# Side-chain changes at a nanobody interface with a CENP-V/GFA domain protein

The target is a CENP-V/GFA domain-containing protein from Gammaproteobacteria.

Target sequence: MQTTTGTSPGGNCLCGSCLCGAVTVEIQLPQPASAYAPRRCDCDFCTSRNLQYLSDAKGQLQIHSSRPLQRLRQGSAQAEFLACSQCQTIVAVCYREAEICVGAVNASLLKPGSPFAEAVTVQPRLLAADTKTERWKQLWTPLVVEEGE

The binder is a nanobody (VHH) of 124 residues.

Starting sequence: QVQLVESGGGLVQAGGSLRLSCAASRRTSLFAAMAWFRQAPGKEREFVAKIRAFSGRTTYGDSVKGRFTISRDNAEYLVYLQMDSLKPEDTAVYYCAARSRSNTSGSNYAMNYWGQGTQVTVSS

The two are predicted to dock like this:
């Protein structure tokens, strides 16, 4: 860790990585970790991987990988799960449309200075496809991905 | 539509300095990265410098490290290239470029938008 995580003036910066370290994530949040309740989807894919999602539309999420990321699709296949190609850790879910890229980071990979609020269970599969993409654009974090070739 | 417009080019003596500006039609934070390239006559376009939108981290081509500095303004519509210790070899048309957030390539050459260019001439 280069500087004190999440202590920059006017924002909170949290870092994490996949299990093998090949993929790194960094999220800058407008509020401290305690203001965020990670979201769990109750589907088999997410529960079997202990996935908890964190996002803030006013934040910034960056993912860096020295190698190409693995991309997986579930359900309606409108969003992609980004995984390390070496260790298969899911680091985020993302949605891309034209010049828009937004995502929710796997909160279990982050090292917050204080605990997150208690996670909440959500059921996004109950939403219509158009409603889901509009919610993602409103709720997920602006995302930049940088991956190797 | 995205437009990038360079300015600040001109004639300068070797050892001198010049500052280029790139005006973007959108906030530069809406891109994944901004960059400068250059192309001398008869040569391929060469990567010069890149600044990442979120982290602010910079990357430089080997030929300009330590002499050139890429930066951006607080208003987020301008990207600069400060060029110090200029050499005749730096003579080129300089282009501003930007990478879309939907483009996930980490290559310095993976750019989606290009400016028209501004001429820099360094006299010996």
């Amino acid at each position: 860790m280069q500087t004190t995580t999440g202590t920059s003036p006017g924002g909170n910066c949290l870092c994490g990585s996949c299990l093998c370290g090949a993929v790194t994530v960094e999220i800058q949040l407008p509020q401290p970790a305690s203001a965020y309740a990670p979201r769990r989807c109750d589907c088999d894919f997410c529960t079997s991987r202990n996935l908890q999602y964190l996002s803030d539309a006013k934040g910034q999420l960056q993912i860096h990988s020295s190698r190409p990321l693995q991309r997986l699709r579930q359900g309606s296949a409108q969003a992609e799960f980004l995984a390390c190609s070496q260790c298969q850790t899911i680091v985020a879910v993302c949605y891309r449309e034209a010049e828009i890229c937004v995502g929710a980071v796997n909160a279990s990979l982050l090292k917050p200075g204080s605990p997150f609020a208690e996670a909440v269970t959500v059921q996004p599969r109950l939403l219509a496809a158009d409603t889901k993409t509009e919610r993602w654009k409103q709720l997920w974090t602006p995302l930049v991905v940088e991956e190797g070739e | 539509q995205v437009q990038l417009v360079e300015s600040g080019g001109g004639l300068v003596q070797a050892g001198g300095s010049l500052r280029l500006s790139c005006a973007a039609s959108r906030r530069t934070s809406l891109f994944a990265a901004m960059a400068w390239f250059r192309q001398a006559p008869g040569k391929e376009r060469e990567f010069v410098a890149k600044i990442r939108a979120f982290s602010g981290r910079t990357t430089y081509g080997d030929s300009v490290k330590g002499r050139f500095t890429i930066s951006r303004d607080n208003a987020e519509y301008l990207v600069y290239l400060q060029m110090d210790s200029l050499k005749p070899e730096d003579t080129a048309v300089y282009y501003c470029a930007a990478r879309s957030r939907s483009n996930t390539s980490g290559s310095n050459y993976a750019m989606n938008y290009w400016g028209q260019g501004t001429q820099v001439t360094v006299s010996s």

The site consists mostly of strand residues, including the target's C-terminal stretch from P142 to E147, and is rich in glutamate. Numbering runs sequentially along each chain and follows no antibody scheme. All structures here are computer models, and every effect on binding is a prediction drawn from them, not a measurement.

In the starting design, CDR1 reaches target E99 and V144, CDR2 lies against target Q60, L61 and the C-terminal stretch, and CDR3 hydrogen-bonds along that stretch and near target R96. Each round modifies the running best and is compared with it.

## 1. R52S

R52S in CDR2 is predicted to destabilize the complex strongly. Binder R52 forms a salt bridge with target E146, whereas the serine variant cannot be placed reliably on the target. Serine is short and neutral, so the result suggests that the starting design depends on arginine's reach and charge. The change is dropped.

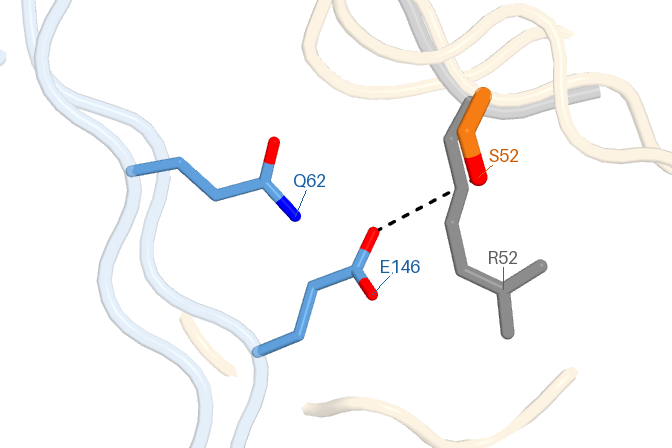
R52S near target Q62 and E146, with the old side chain in gray, the new one in orange and target residues in blue. Only one of the repeated predictions is pictured each time, with dashes for its possible hydrogen bonds; the discussion ignores those that don't recur across predictions.

## 2. S102A

S102A in CDR3 is expected to reduce affinity. The backbone of binder S102 hydrogen-bonds to target R96; alanine only grazes target R96 and A98, and the binder shifts. Alanine has the same backbone atoms, so the serine hydroxyl may help indirectly by holding the loop in place. Serine stays.

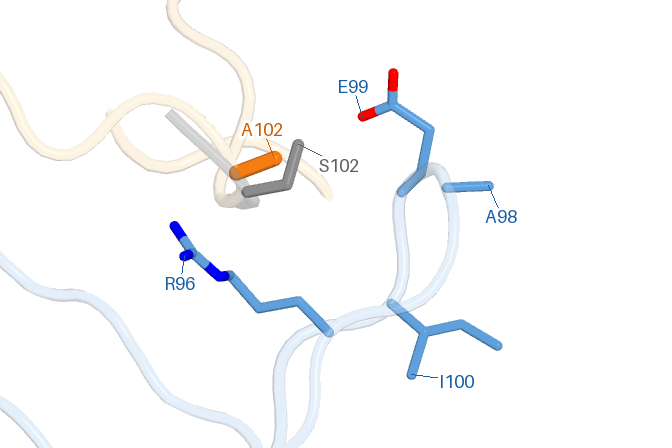
S102A beside target R96, A98, E99 and I100.

## 3. L30G

L30G in CDR1 is predicted to stabilize the complex, and the variant becomes the running best. Neither leucine nor glycine makes lasting contact with the target, but binder R101 now packs against target P142. Removing the side chain may let the neighboring loops settle differently, although the contacts do not establish this.

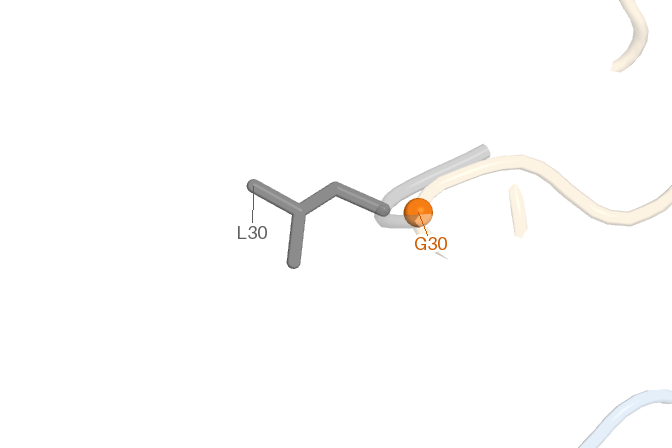
L30G, with no target residue close enough to be drawn.

## 4. R57G

A large drop in affinity is expected for R57G in CDR2. In the running best, binder R57 forms a salt bridge with target E26, and with glycine no dependable binding arrangement emerges. The likely cost is the lost charge pair, perhaps compounded by a looser backbone. Arginine is retained.

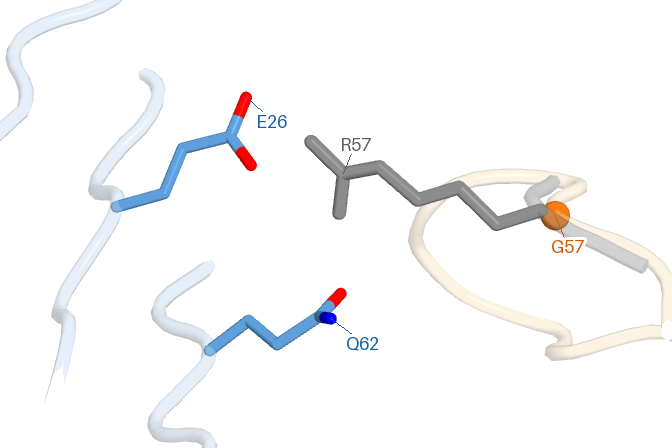
R57G near target E26 and Q62.

## 5. S102L and N103I

Together, S102L and N103I in CDR3 are predicted to destabilize the complex severely. Binder S102 hydrogen-bonds to target R96 and the backbone of target A98, while binder N103 only brushes target V145. The variant's placement is uncertain. Two bulky hydrophobic residues may fit this polar segment poorly, but their effects cannot be separated, and neither is kept.

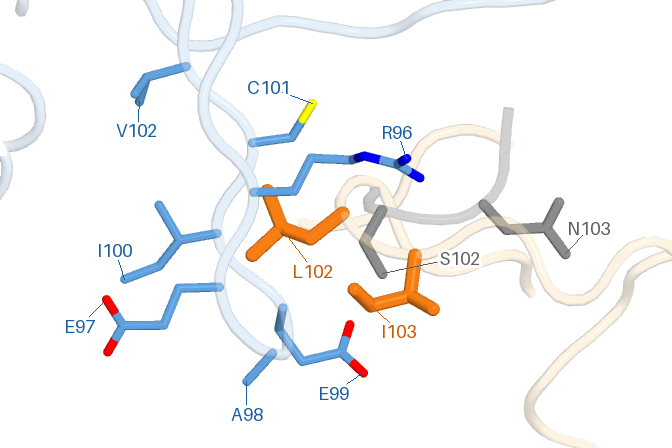
S102L and N103I laid onto the earlier design's pose, beside target R96 through V102.

## 6. F54S and R57E

The CDR2 pair F54S and R57E is expected to reduce affinity sharply. Binder F54 rests against target Q60, L61, P142, L143 and V144, and binder R57 pairs with target E26. The variant has no well-defined position on the target. Serine gives up the ring's packing surface, and glutamate would face a like charge, so either could account for the result. Both are discarded.

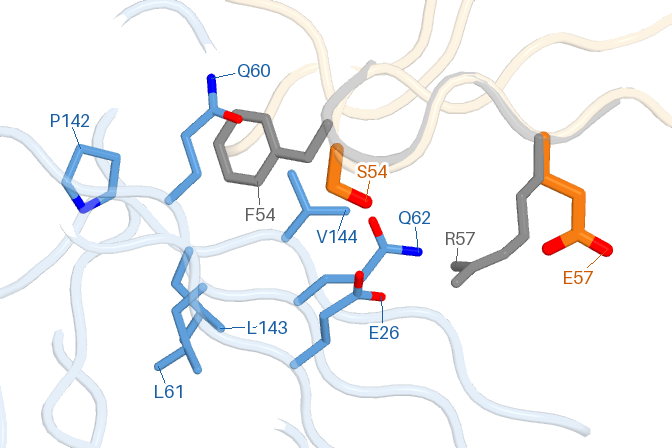
F54S and R57E laid onto the earlier design's pose, near target E26, Q60 to Q62 and P142 to V144.

## 7. A32L and R99F

Combining A32L in CDR1 with R99F in CDR3 is predicted to destabilize the complex greatly. Binder A32 sits against target V144, and binder R99 hydrogen-bonds to the backbone of target V145. No reliable arrangement is found for the variant. Leucine may crowd a space suited to a methyl group, and the phenylalanine side chain cannot donate a hydrogen bond. The running best stands.

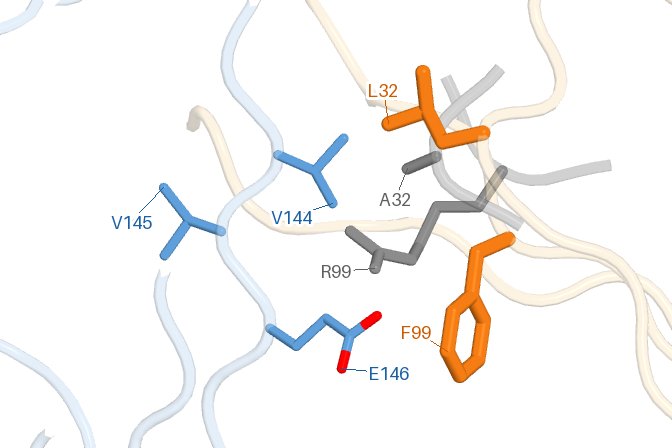
A32L and R99F beside target V144, V145 and E146.

## 8. R101A and G106H

Affinity is expected to fall steeply with R101A and G106H, both in CDR3. Binder R101 hydrogen-bonds to the backbone of target C101 and packs against target P142, while binder G106 bonds backbone to backbone with target E147. The variant does not dock convincingly. Alanine lacks arginine's reach, and histidine may disturb a conformation that glycine permits. The pair is set aside, with neither change singled out.

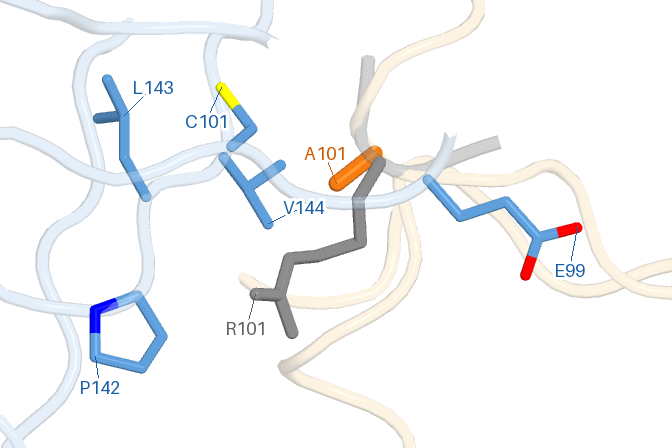
R101A among target E99, C101, P142, L143 and V144.

## 9. Y109D

Y109D in CDR3 is predicted to destabilize the complex markedly. Binder Y109 has no persistent target contact, yet the aspartate variant cannot be positioned with confidence, so the contacts offer no explanation. The ring may support the loop's shape, or the acidic site may repel the added negative charge. Tyrosine remains.

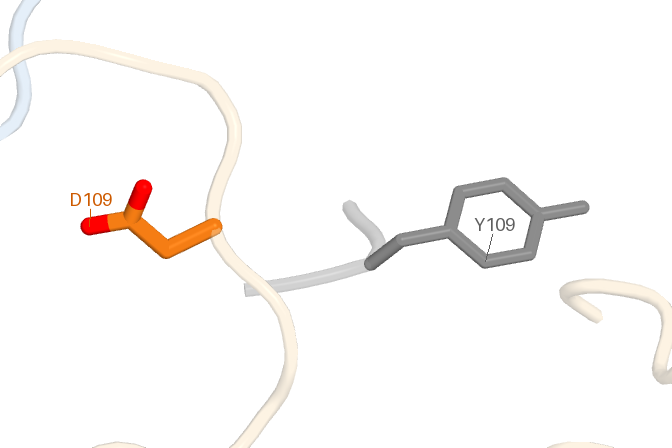
Y109D laid onto the earlier design's pose, with no target residue near enough to be drawn.

## 10. R101H and S107R

With R101H and S107R in CDR3, the design is expected to have greatly reduced affinity. Binder R101 engages target C101 and P142, whereas binder S107 only skims target E149. How the variant would sit is unresolved. Histidine is shorter than arginine and mostly neutral, making it a doubtful substitute, though S107R could also contribute. Neither is carried forward.

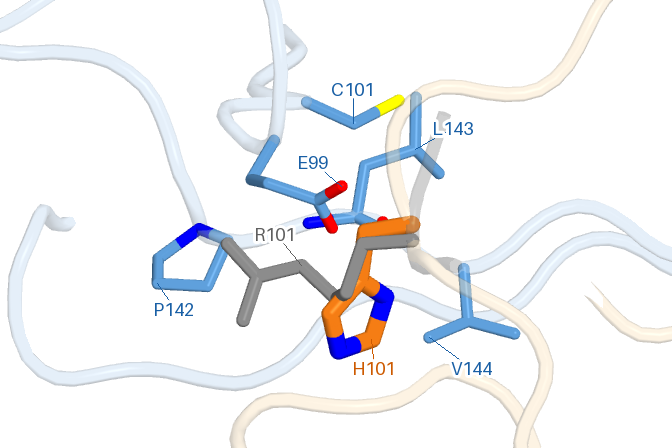
R101H laid onto the earlier design's pose, near target E99, C101 and P142 to V144.

## 11. R52M

R52M in CDR2 is predicted to destabilize the complex substantially. Binder R52 both packs against target E146 and forms a salt bridge with it, while the methionine variant finds no dependable placement. Methionine keeps much of the length but none of the charge, suggesting that packing alone is insufficient in this background. The change is not adopted.

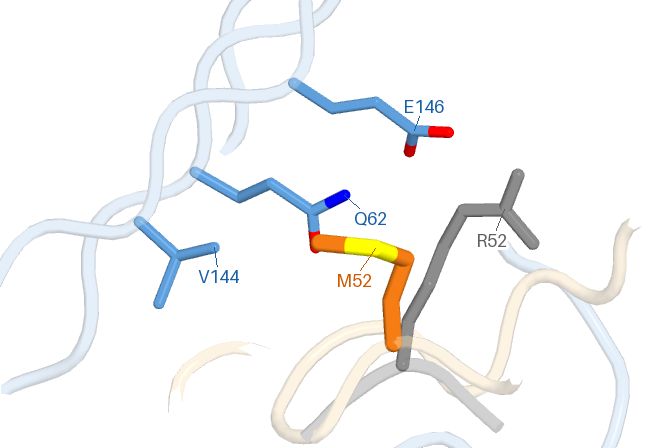
R52M near target Q62, V144 and E146.

## 12. T28V and S55R

T28V in CDR1 and S55R in CDR2 are together expected to enhance affinity, and both enter the running best. Binder position 28 has no stable target contact before or after. Binder S55 makes a backbone hydrogen bond to target Q62; R55 bonds instead to target Q60 and lays its long side chain against target C13 and Q28.

Binder F54 also changes partners, gaining target E26 and leaving target P142, L143 and V144. The contacts point to a rearranged CDR2 as the source of the gain, but neither change is tested alone.

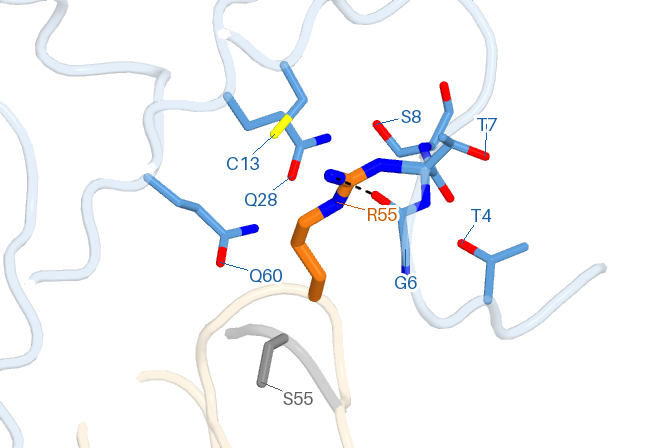
S55R near target T4, G6 to S8, C13, Q28 and Q60.

## 13. R52S

On this running best, R52S in CDR2 is predicted to stabilize the complex, and it is carried forward. Binder R52 packs against target E146 and pairs with its charge, whereas serine only lightly touches target Q62 and V144, so direct contacts do not explain the gain.

The same change is strongly unfavorable in round 1, before L30G, T28V and S55R are present. One inference is that R55 now anchors CDR2 in an arrangement that better accommodates a small residue at position 52.

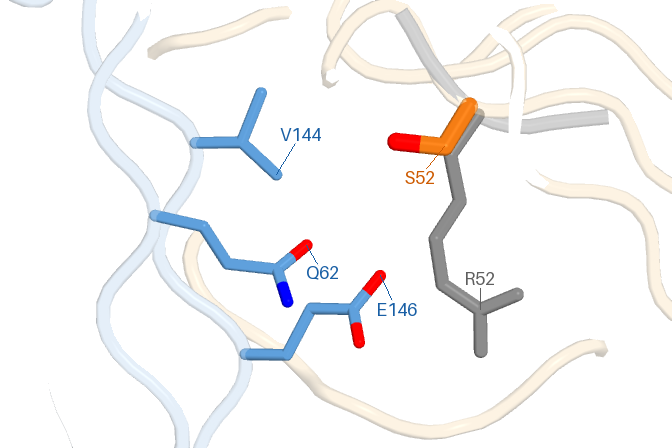
R52S beside target Q62, V144 and E146.

## 14. R101T and T104S

R101T and T104S in CDR3 are jointly expected to reduce affinity by a wide margin. Binder R101 now hydrogen-bonds to the backbone of target L143. Binder T104 hydrogen-bonds to target R71 and E147 and packs against target R96, V145 and E147. The variant has no trustworthy placement. Threonine probably cannot span arginine's distance, and serine keeps the hydroxyl at 104 but loses a methyl group for packing. Both are dropped.

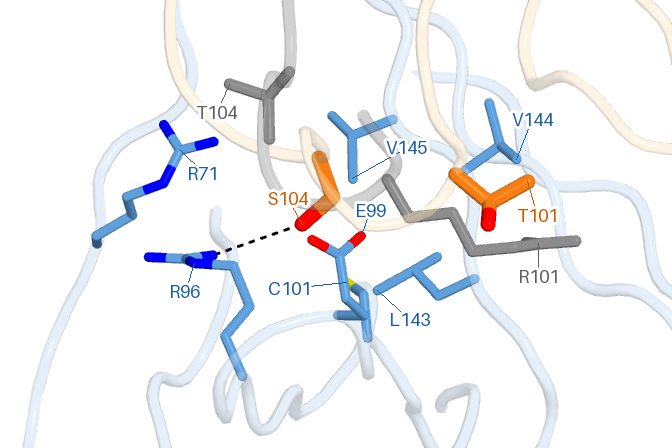
R101T and T104S among target R71, R96, E99, C101 and L143 to V145.

## 15. R101S

On its own, R101S in CDR3 is predicted to destabilize the complex strongly. Arginine's hydrogen bond to the backbone of target L143 gives way to glancing contacts with target E99, C101, L143 and V144. The losses spread: binder A32 leaves target V144, binder T104 loses its bond to target R71, and binder Y113 stops packing against target E99. Arginine therefore appears to brace the wider interface, and it stays.

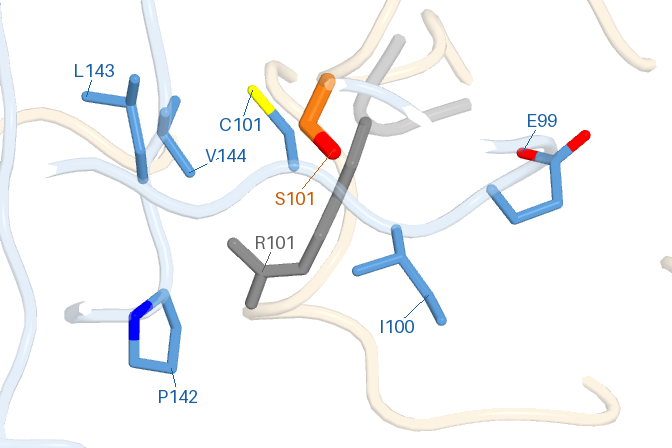
R101S near target E99 to C101 and P142 to V144.

## 16. G30P and S100Y

A large reduction in affinity is expected from G30P in CDR1 combined with S100Y in CDR3. Binder position 30 only grazes target E99 with either residue. Binder S100 hydrogen-bonds to target E99, whereas tyrosine packs against target A98 and E99.

Binder R101 trades its bond to target L143 for a backbone bond with target E99, and binder R55 leaves target C13 and Q28 for a salt bridge with target E26. The bulky ring or the rigid proline may force this rearrangement, and the new contacts apparently fail to compensate. Neither change is kept.

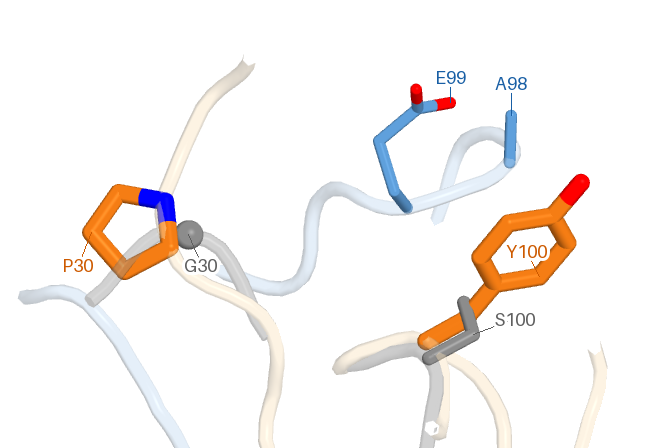
G30P and S100Y beside target A98 and E99.

## 17. G30L and S52R

Restoring two starting residues through G30L in CDR1 and S52R in CDR2 is predicted to destabilize the complex. Leucine loses glycine's faint contact with target E99, while arginine regains its packing and salt bridge with target E146. The result agrees with rounds 3 and 13, although it does not divide the cost between the changes. The running best is unchanged.

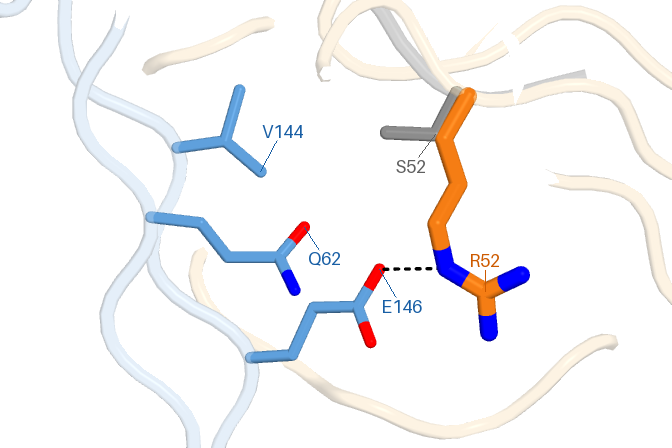
S52R near target Q62, V144 and E146.

## What the predictions favor

The best design is that of round 13, carrying T28V, L30G, R52S and S55R. Its interface is modelled with confidence, and it is expected to have much higher affinity than the starting design.

Final sequence: QVQLVESGGGLVQAGGSLRLSCAASRRVSGFAAMAWFRQAPGKEREFVAKISAFRGRTTYGDSVKGRFTISRDNAEYLVYLQMDSLKPEDTAVYYCAARSRSNTSGSNYAMNYWGQGTQVTVSS

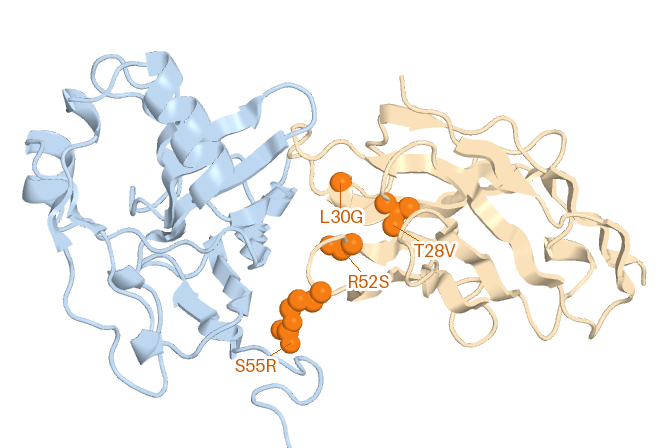
The final complex, with the target in pale blue, the binder in pale orange and side chains that differ from the start as orange spheres.

The predictions favor long, basic side chains facing this acidic site: binder R57 at target E26, and binder K50 and R99 at target E146. Arginine also suits position 101, where it reaches the target backbone, and appears to suit position 55, against target C13 and Q28. The modelled packing comes from an aromatic ring at binder 54 and a small alanine at binder 32.

In CDR3, the models favor small hydroxyl-bearing residues, with binder S100 at target E99, S102 at target R96 and A98, and T104 at target R71 and E147. Binder G106 pairs with the backbone of target E147, and binder Y113 engages target E99. Apart from R57, R101 and S102, these preferences rest on contacts or paired changes.

Glycine is favored at binder position 30, and serine at 52 only once the other retained changes are present. The predictions argue against shortening R57 or R101, introducing acidic residues at 57 or 109, and adding bulk to the small CDR3 contact residues. They also caution against judging a position by its own contacts, since a distant residue can matter and a salt bridge can become dispensable.